The target is a DUF222 domain-containing protein from an Actinomycetota bacterium.

Target sequence: MTHEHEHETNHEDALAPAYVALDEAEVALADLEARCCKPERSPRMKALADTLADVRSGLGRVDDDHDAADQVYESLGDAGSQIGWLQVGCCAENRLPLYHTLLENLTLTQRTVKKATGGGH

Starting nanobody, numbered sequentially along the chain: QVQLVESGGGPVEAGGSLRLSCAASGRTSSIISYAWFRQAPGKEREFLSVLNVPLGTISIADSVKGRFTMSRDPAKITVYLQMNGLKPEDTAVYYCAATRELSLGPLTSPSDYGDWGQGTQVTVSS

The two are predicted to dock like this:
């Protein structure tokens, strides 16, 4: 048996699937950005990327900030709405699987946070 | 918090048309789906239509397909249910519902929705 100080490890272990899913969502967004043929779409890409960064920052605060889980939950809803805006006028080839990958992984992130934190919402 | 307010109900003769509105207010930027349900006297709530915001899709229940259509204001704060060819069996309280939970499911169950309007009565006379 390893001799370690007992401390709060529950949220870190329970949140591992959320970090994995968020990584996959970020990869899908980067792939969409690389396929984008219209630079004027950059503000929508940036808005979603910023929201995902807010989610990642919030995940890191869940153990220390009683509001962080709710903030992450809400930010994931914002990201879902931003996916809808990002699709308007999108010219990327084979984009639909990437949008579905985004939504799937954000859904998994949100469910994981809800499960790990006792259902903030 | 999200608040939903339905309007546009009322009496109408069979064969007529109504357009229901659902105005959303509060923290609407995180709404993922809007849906219309109805409840006739003594019946369970019946799914009518859903707008999935992330996917940009609208689904309509088979029972009203061809007569009802759902749409959204481009400003994203109001959704509509256009009802044509109304029949006495369409008499019900019509509800707008919304959720902020992401889902890949069909979102056709009342339990999928945490935010509900007060309902608006539609009464179709023969």
């Amino acid at each position: 048996m390893t001799h370690e100080h007992e401390h709060e490890t529950n949220h870190e272990d329970a949140l591992a699937p959320a970090y994995v899913a968020l990584d996959e969502a970020e990869v899908a967004l980067a792939d969409l950005e690389a396929r984008c043929c219209k630079p004027e779409r950059s503000p929508r890409m940036k808005a979603l990327a910023d929201t995902l960064a807010d989610v990642r920052s919030g995940l890191g605060r869940v153990d220390d900030d009683h509001d962080a889980a709710d903030q992450v939950y809400e930010s994931l809803g914002d990201a879902g709405s931003q996916i809808g805006w990002l699709q308007v006028g999108c010219c990327a080839e084979n984009r639909l699987p990437l949008y579905h990958t985004l939504l799937e992984n954000l859904t998994l992130t949100q469910r994981t946070v809800k499960k790990a934190t006792g259902g903030g919402h | 918090q999200v608040q939903l307010v339905e309007s546009g109900g009322g009496p109408v003769e069979a064969g007529g048309s109504l357009r229901l509105s659902c105005a959303a207010s509060g923290r609407t930027s995180s709404i993922i789906s809007y849906a219309w349900f109805r409840q006739a006297p003594g019946k369970e709530r019946e799914f009518l239509s859903v707008l999935n915001v992330p996917l940009g899709t609208i689904s309509i229940a088979d029972s009203v397909k061809g007569r009802f259509t759902m749409s959204r204001d481009p400003a994203k704060i109001t959704v509509y249910l256009q009802m044509n060819g109304l029949k006495p069996e369409d008499t019900a309280v019509y509800y707008c519902a919304a959720t902020r939970e992401l889902s890949l499911g069909p979102l056709t169950s009342p339990s999928d929705y945490g935010d509900w309007g007060q309902g608006t009565q539609v009464t179709v006379s023969s």

Every structure and every effect on binding described here is a computer prediction, not a measurement.

## Mutant 1: Leu55→Asp

Leu55→Asp, in CDR2, makes the nanobody far less likely to bind, by the model. The original leucine lies against the target's His100 and Leu103, whereas the aspartate mutant has no reliable bound position. A plausible reason is that such a short side chain holds its negative charge close to a nonpolar surface, where shedding water is costly. The starting design remains the parent, the best design so far and the base for the next mutation.

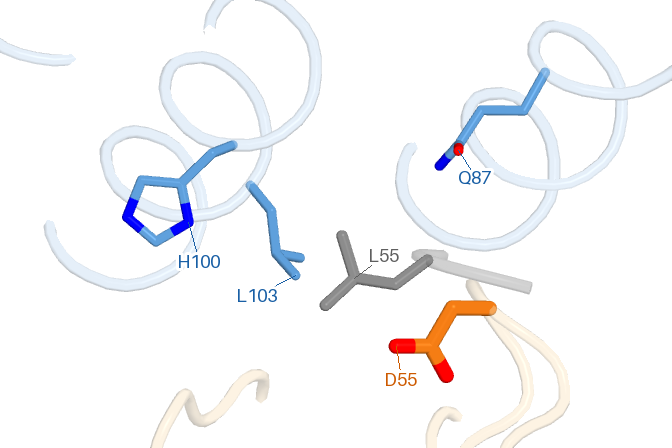
Leu55→Asp beside target Gln87, His100 and Leu103, with the old side chain in gray, the new one in orange and target residues in blue. Here and below, any dashes link polar atoms that lie close in one sampled model; the text counts only contacts that most of the models share.

## Mutant 2: Leu55→Gln

With Leu55→Gln, the model finds binding more likely. Glutamine keeps the contact with target Leu103 and gives up the one with His100, so the contacts alone do not explain the gain. Its methylene groups may cover enough of Leu103 while its neutral amide stays comfortable in water. This mutant becomes the parent.

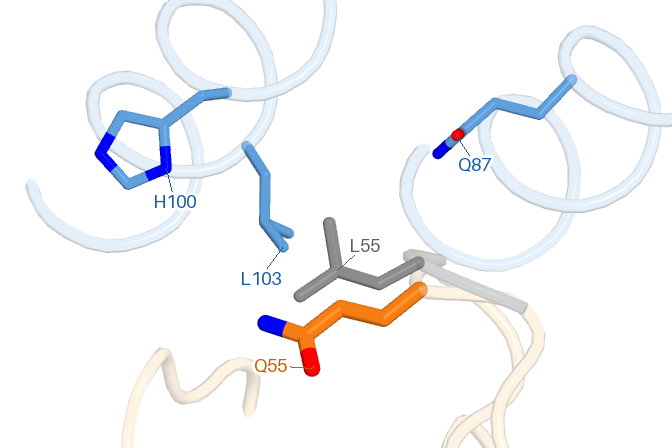
Leu55→Gln with target Gln87, His100 and Leu103.

## Mutant 3: Pro54→Glu

Pro54→Glu, also in CDR2, is predicted to be far less likely to bind. The parent's proline nestles against target Gly80 and Leu103, and its backbone hydrogen-bonds to target Gln87. With glutamate, no convincing complex emerges. Glycine leaves a shallow hollow on a helix, which probably suits a compact, rigid ring better than a long charged chain. Pro54 stays.

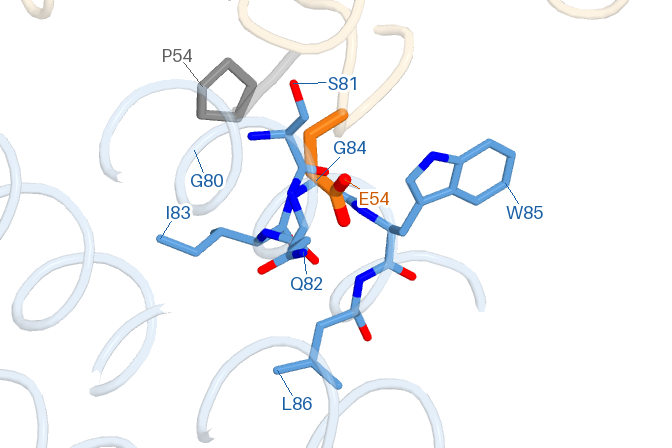
Pro54→Glu laid onto the parent's pose, with the target stretch from Gly80 to Leu86.

## Mutant 4: Arg100→Tyr

In CDR3, Arg100→Tyr leaves the modelled likelihood of binding about the same. Both residues hydrogen-bond to target Gln110 through the backbone, which may be why the exchange of side chains matters little here. A hydrogen bond also appears between binder Ser30 and target Asp78, without clear benefit. The parent keeps its arginine.

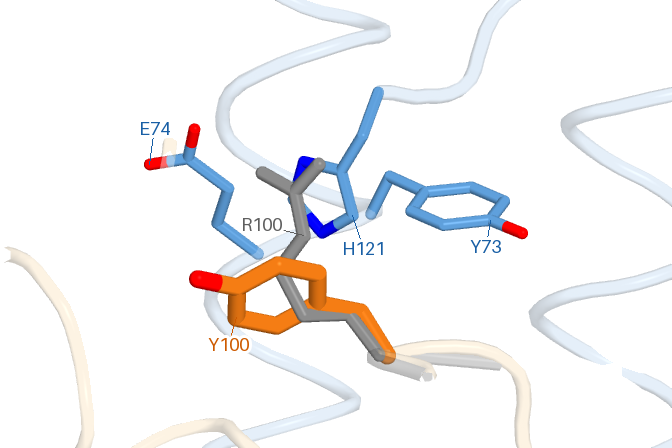
Arg100→Tyr near target Tyr73, Glu74 and His121.

## Mutant 5: Arg27→Lys

The CDR1 mutant Arg27→Lys is about as likely to bind as the parent, according to the model. Arginine rests against target Glu74 and forms a salt bridge with it. Lysine keeps the positive charge and the packing but loses the bridge, which suggests that this particular ion pair contributes little. The mutation is not adopted.

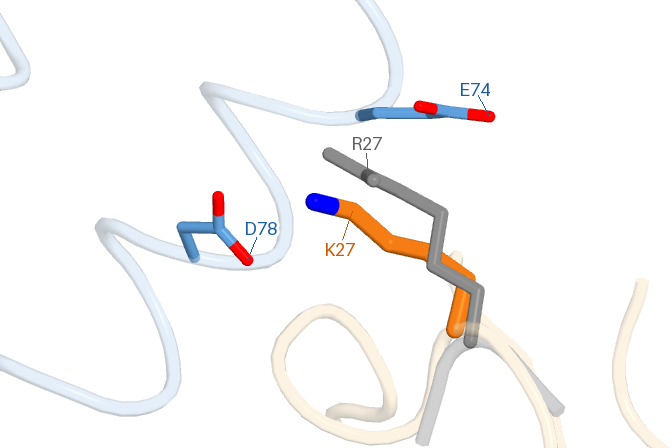
Arg27→Lys with target Glu74 and Asp78.

## Mutant 6: Glu101→Ser

Glu101→Ser, in CDR3, sharply lowers the predicted likelihood of binding. The glutamate forms a salt bridge with target Lys114, and it both lies against and hydrogen-bonds to target Tyr73. The serine mutant cannot be placed on the target with confidence. Serine is uncharged and probably too short to reach these partners, so charge and length may both matter. The parent is unchanged.

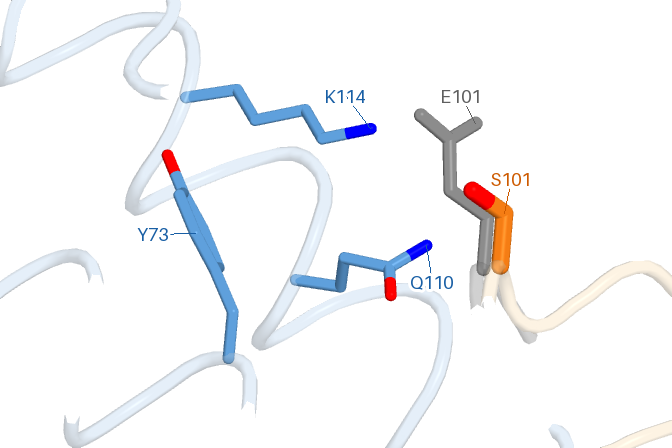
Glu101→Ser with target Tyr73, Gln110 and Lys114.

## Mutant 7: Pro54→Arg + Glu101→Arg + Leu104→Ile

By the model, Pro54→Arg + Glu101→Arg + Leu104→Ile is far less likely to bind. No dependable complex is found, so only the parent's contacts offer clues. Arginine at 54 puts a bulky charge where proline fits over target Gly80, and arginine at 101 would face the like charge of target Lys114. Isoleucine moves the branch point of a CDR3 side chain that covers target His100, Leu103 and Glu104. The earlier single mutants make positions 54 and 101 likely suspects, but the effects cannot be separated. None of the mutations is kept.

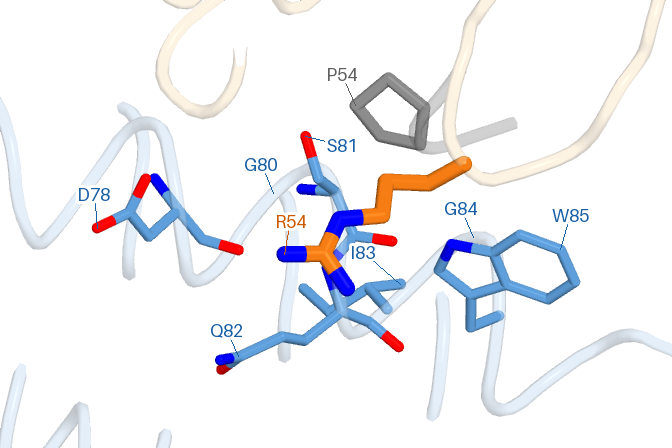
Pro54→Arg laid onto the parent's pose, with target Asp78 and Gly80 through Trp85.

## Mutant 8: Gln55→Tyr

Gln55→Tyr makes binding less likely in the prediction. Tyrosine touches target Leu103 as glutamine does, so the larger ring gains no new partner, and elsewhere binder Glu101 loses its hydrogen bond to target Tyr73. The rigid ring may nudge the nanobody into a poorer fit. Of the residues tried at 55, flexible, neutral glutamine fares best, and it stays.

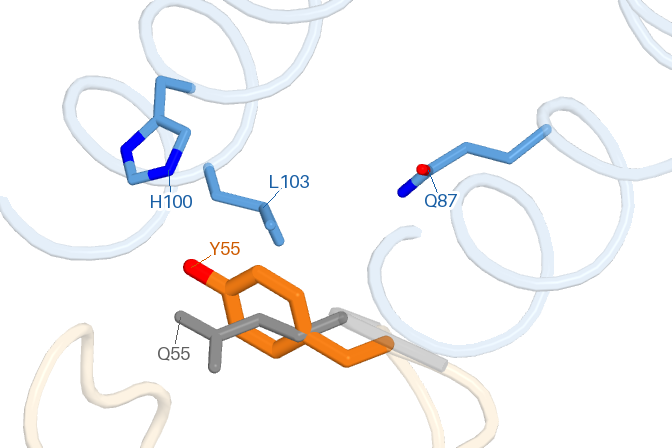
Gln55→Tyr with target Gln87, His100 and Leu103.

## Mutant 9: Ser30→Asn

Ser30→Asn, in CDR1, yields a design that the model considers more likely to bind. Serine lies against target Gly77, and the longer asparagine extends that contact to Asp78. Binder Arg27 also gains a salt bridge with target Asp78. The improvement may come from CDR1 settling more closely around this acidic part of the helix. Asn30 joins Gln55 in the new parent.

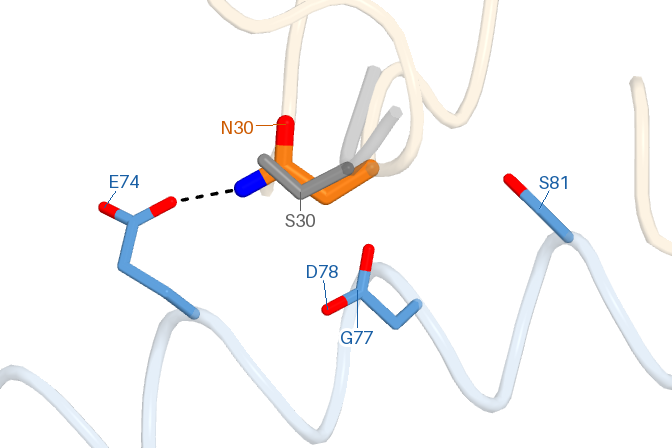
Ser30→Asn among target Glu74, Gly77, Asp78 and Ser81.

## Mutant 10: Ile32→Tyr + Pro54→Val + Leu104→Ile

The computed chance of binding falls steeply with Ile32→Tyr + Pro54→Val + Leu104→Ile. In the parent, Ile32 of CDR1 sits over target Gly77 and Gly80, Pro54 shares Gly80, and Leu104 covers the patch around target Leu103. The mutant has no trustworthy pose. All the replacements are uncharged and largely nonpolar, which points to shape: tyrosine may crowd the helix, valine lacks proline's backbone constraint, and isoleucine branches earlier than leucine. No single mutation can be blamed, and the parent stands.

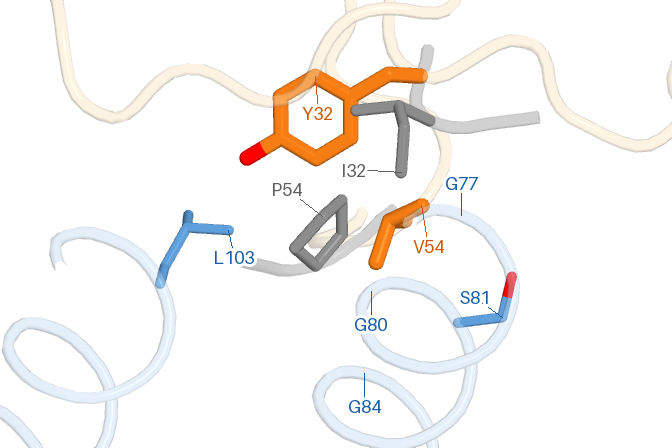
Pro54→Val and Ile32→Tyr with target Gly77, Gly80, Ser81, Gly84 and Leu103.

## Mutant 11: Val53→Leu + Glu101→Ile + Leu104→Arg

Val53→Leu + Glu101→Ile + Leu104→Arg is much less likely to bind, in the model's estimate. The parent's Val53, in CDR2, touches target Ser81, while Glu101 pairs with target Lys114 and Leu104 rests on target His100, Leu103 and Glu104. The mutant's placement is too uncertain to read contacts from. Isoleucine cannot form the salt bridge, and arginine brings a charge to a partly nonpolar patch, even with an acidic residue nearby. Either could account for the loss, as could the extra bulk at 53. The combination is dropped.

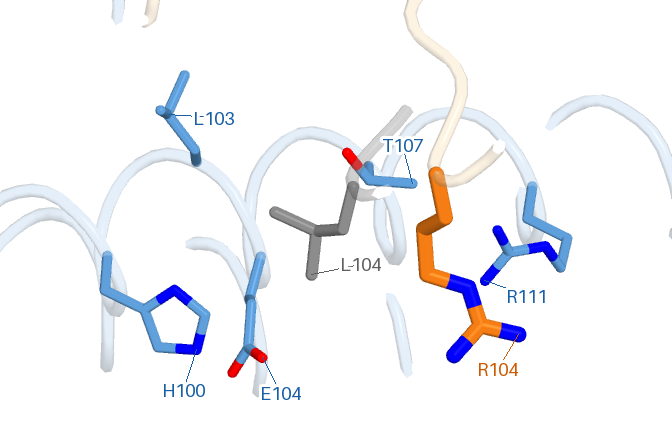
Leu104→Arg with target His100, Leu103, Glu104, Thr107 and Arg111.

## Mutant 12: Ser29→Asn + Ser103→Lys

With Ser29→Asn + Ser103→Lys, binding is predicted to be far less likely. In CDR1, Asn29 keeps the backbone hydrogen bond to target Ser81 but loses serine's hydrogen bond to target Asp78. In CDR3, Ser103 only grazes target Leu103 and Thr107, and lysine finds no lasting partner.

Other contacts loosen too. Binder Ile31 loses its backbone hydrogen bond to target Ser81, binder Gln55 leaves target Leu103, and binder Leu102 leaves target Leu76. Losses across all the CDRs suggest that one or both small serines help the nanobody sit close. Both serines are retained.

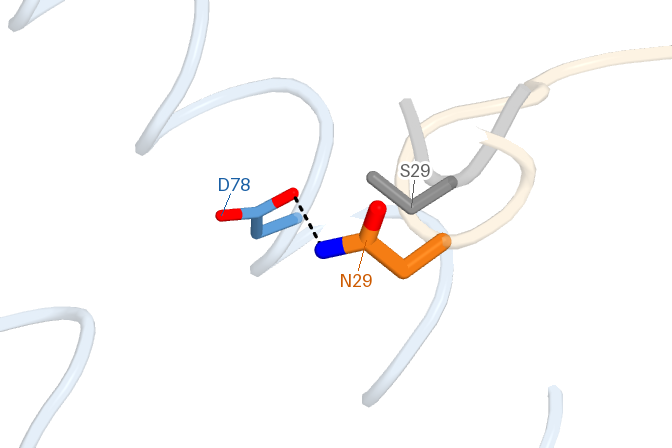
Ser29→Asn beside target Asp78.

## Mutant 13: Ile32→Ala + Arg100→Tyr + Leu107→Arg

The model judges Ile32→Ala + Arg100→Tyr + Leu107→Arg more likely to bind. Alanine gives up isoleucine's contacts with target Gly77 and Gly80. Arg100, which in this parent forms a salt bridge with target Glu74, gives way to a tyrosine whose backbone hydrogen-bonds to target Gln110. Binder position 107, in CDR3, has no persistent contact before or after.

Elsewhere, binder Leu102 gains packing against target Leu103, while binder Arg27 loses its bridge to Asp78 and binder Ile31 its backbone bond to Ser81. The nanobody may be leaning away from CDR1 and toward CDR3. Arg100→Tyr alone is neutral in an earlier parent, and the source of the gain here is unresolved. All three mutations pass into the new parent.

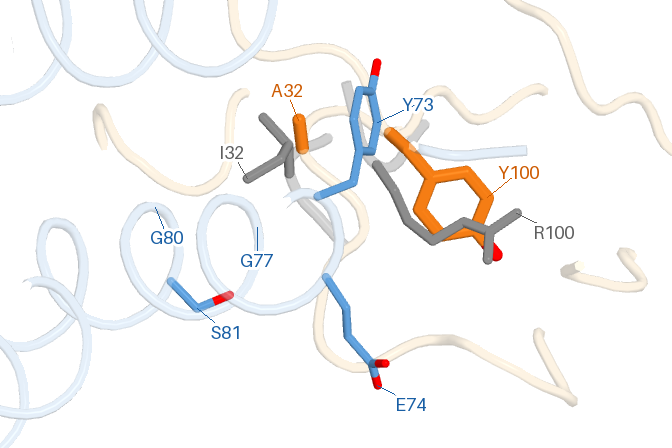
Arg100→Tyr and Ile32→Ala with target Tyr73, Glu74, Gly77, Gly80 and Ser81.

## Mutant 14: Arg27→Lys + Thr99→Ser

Arg27→Lys + Thr99→Ser raises the predicted likelihood of binding. Arg27 has no stable partner in this parent, whereas lysine forms a salt bridge with target Asp78. Position 99, in CDR3, makes no regular contact as either threonine or serine. The bridge is a reasonable explanation: here lysine adds an ion pair, while in mutant 5, where it brings no gain, it adds none. An effect of Ser99 on loop shape is also possible. Both mutations are carried forward.

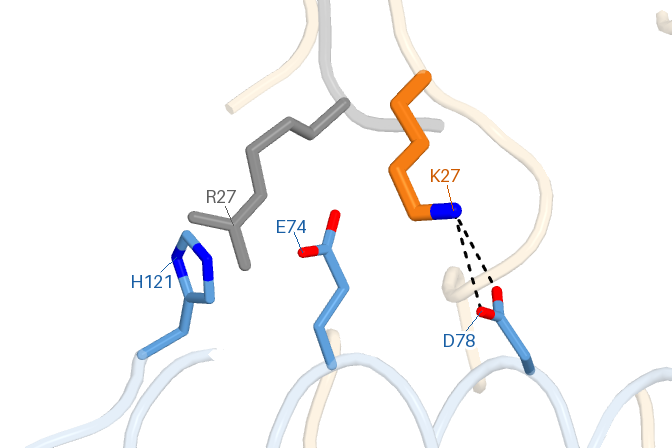
Arg27→Lys with target Glu74, Asp78 and His121.

## Mutant 15: Tyr100→Val

Tyr100→Val leaves the nanobody less likely to bind, by the model. Tyrosine leans on target His121 and hydrogen-bonds through its backbone to target Gln110, while valine merely brushes target Tyr73 and Gln110. The short, β-branched side chain probably cannot reach His121, and it may disturb a backbone bond that both arginine and tyrosine can support. Tyr100 stays.

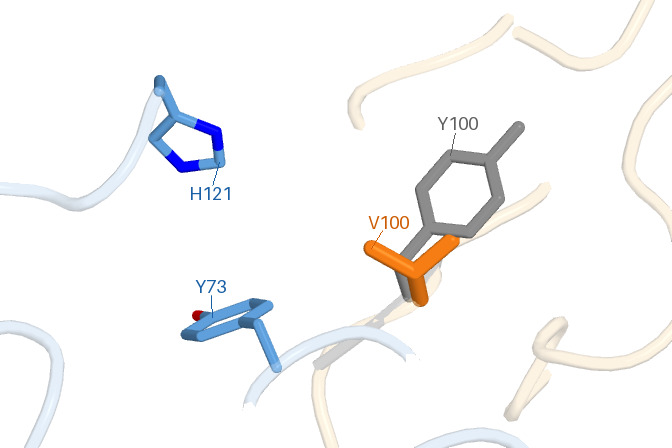
Tyr100→Val with target Tyr73 and His121.

## The final design and what the target favors

The best design is mutant 14, which carries Arg27→Lys + Ser30→Asn + Ile32→Ala + Leu55→Gln + Thr99→Ser + Arg100→Tyr + Leu107→Arg. The model finds it far more likely to bind than the starting nanobody and is confident of its interface.

Final sequence: QVQLVESGGGPVEAGGSLRLSCAASGKTSNIASYAWFRQAPGKEREFLSVLNVPQGTISIADSVKGRFTMSRDPAKITVYLQMNGLKPEDTAVYYCAASYELSLGPRTSPSDYGDWGQGTQVTVSS

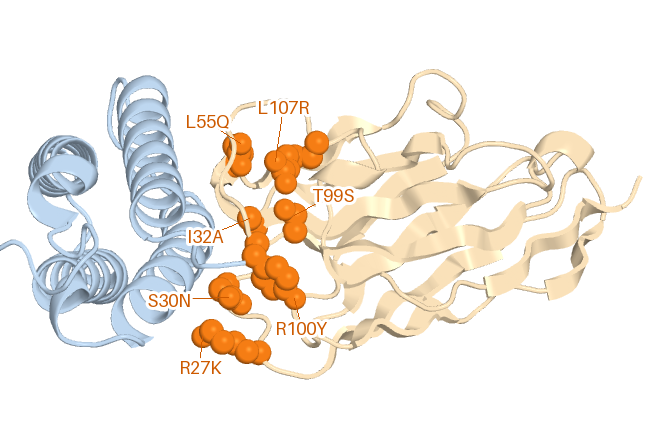
The whole final complex, with the target in pale blue, the binder in pale orange and the side chains that differ from the start as orange spheres.

The predictions favor a close-fitting nonpolar center on the target's helices, flanked by polar and charged contacts. In CDR2, that means compact Pro54 over target Gly80 and Leu103, Val53 against target Ser81, and a flexible, neutral glutamine at 55.

In CDR3, Leu102 spans target Leu76, Leu103, Leu106, Thr107 and Gln110, and Leu104 covers target His100, Leu103 and Glu104. The case for these leucines rests mainly on their contacts, since Leu102 is never mutated and Leu104 changes only in combinations. The model prefers an acidic residue at binder position 101, opposite target Lys114, and tyrosine over valine at 100.

In CDR1, the favored residues gather around target Gly77 and Asp78: lysine at 27 for a salt bridge, serine at 29 for a hydrogen bond, and asparagine at 30. Alanine suffices at 32, at least alongside the mutations it arrives with.

The predictions argue against a charged residue at binder position 54, aspartate or tyrosine at 55, and loss of the glutamate at 101. Less certainly, because the evidence comes from combined mutations, they also discourage larger side chains at 29, 32, 53 and 103.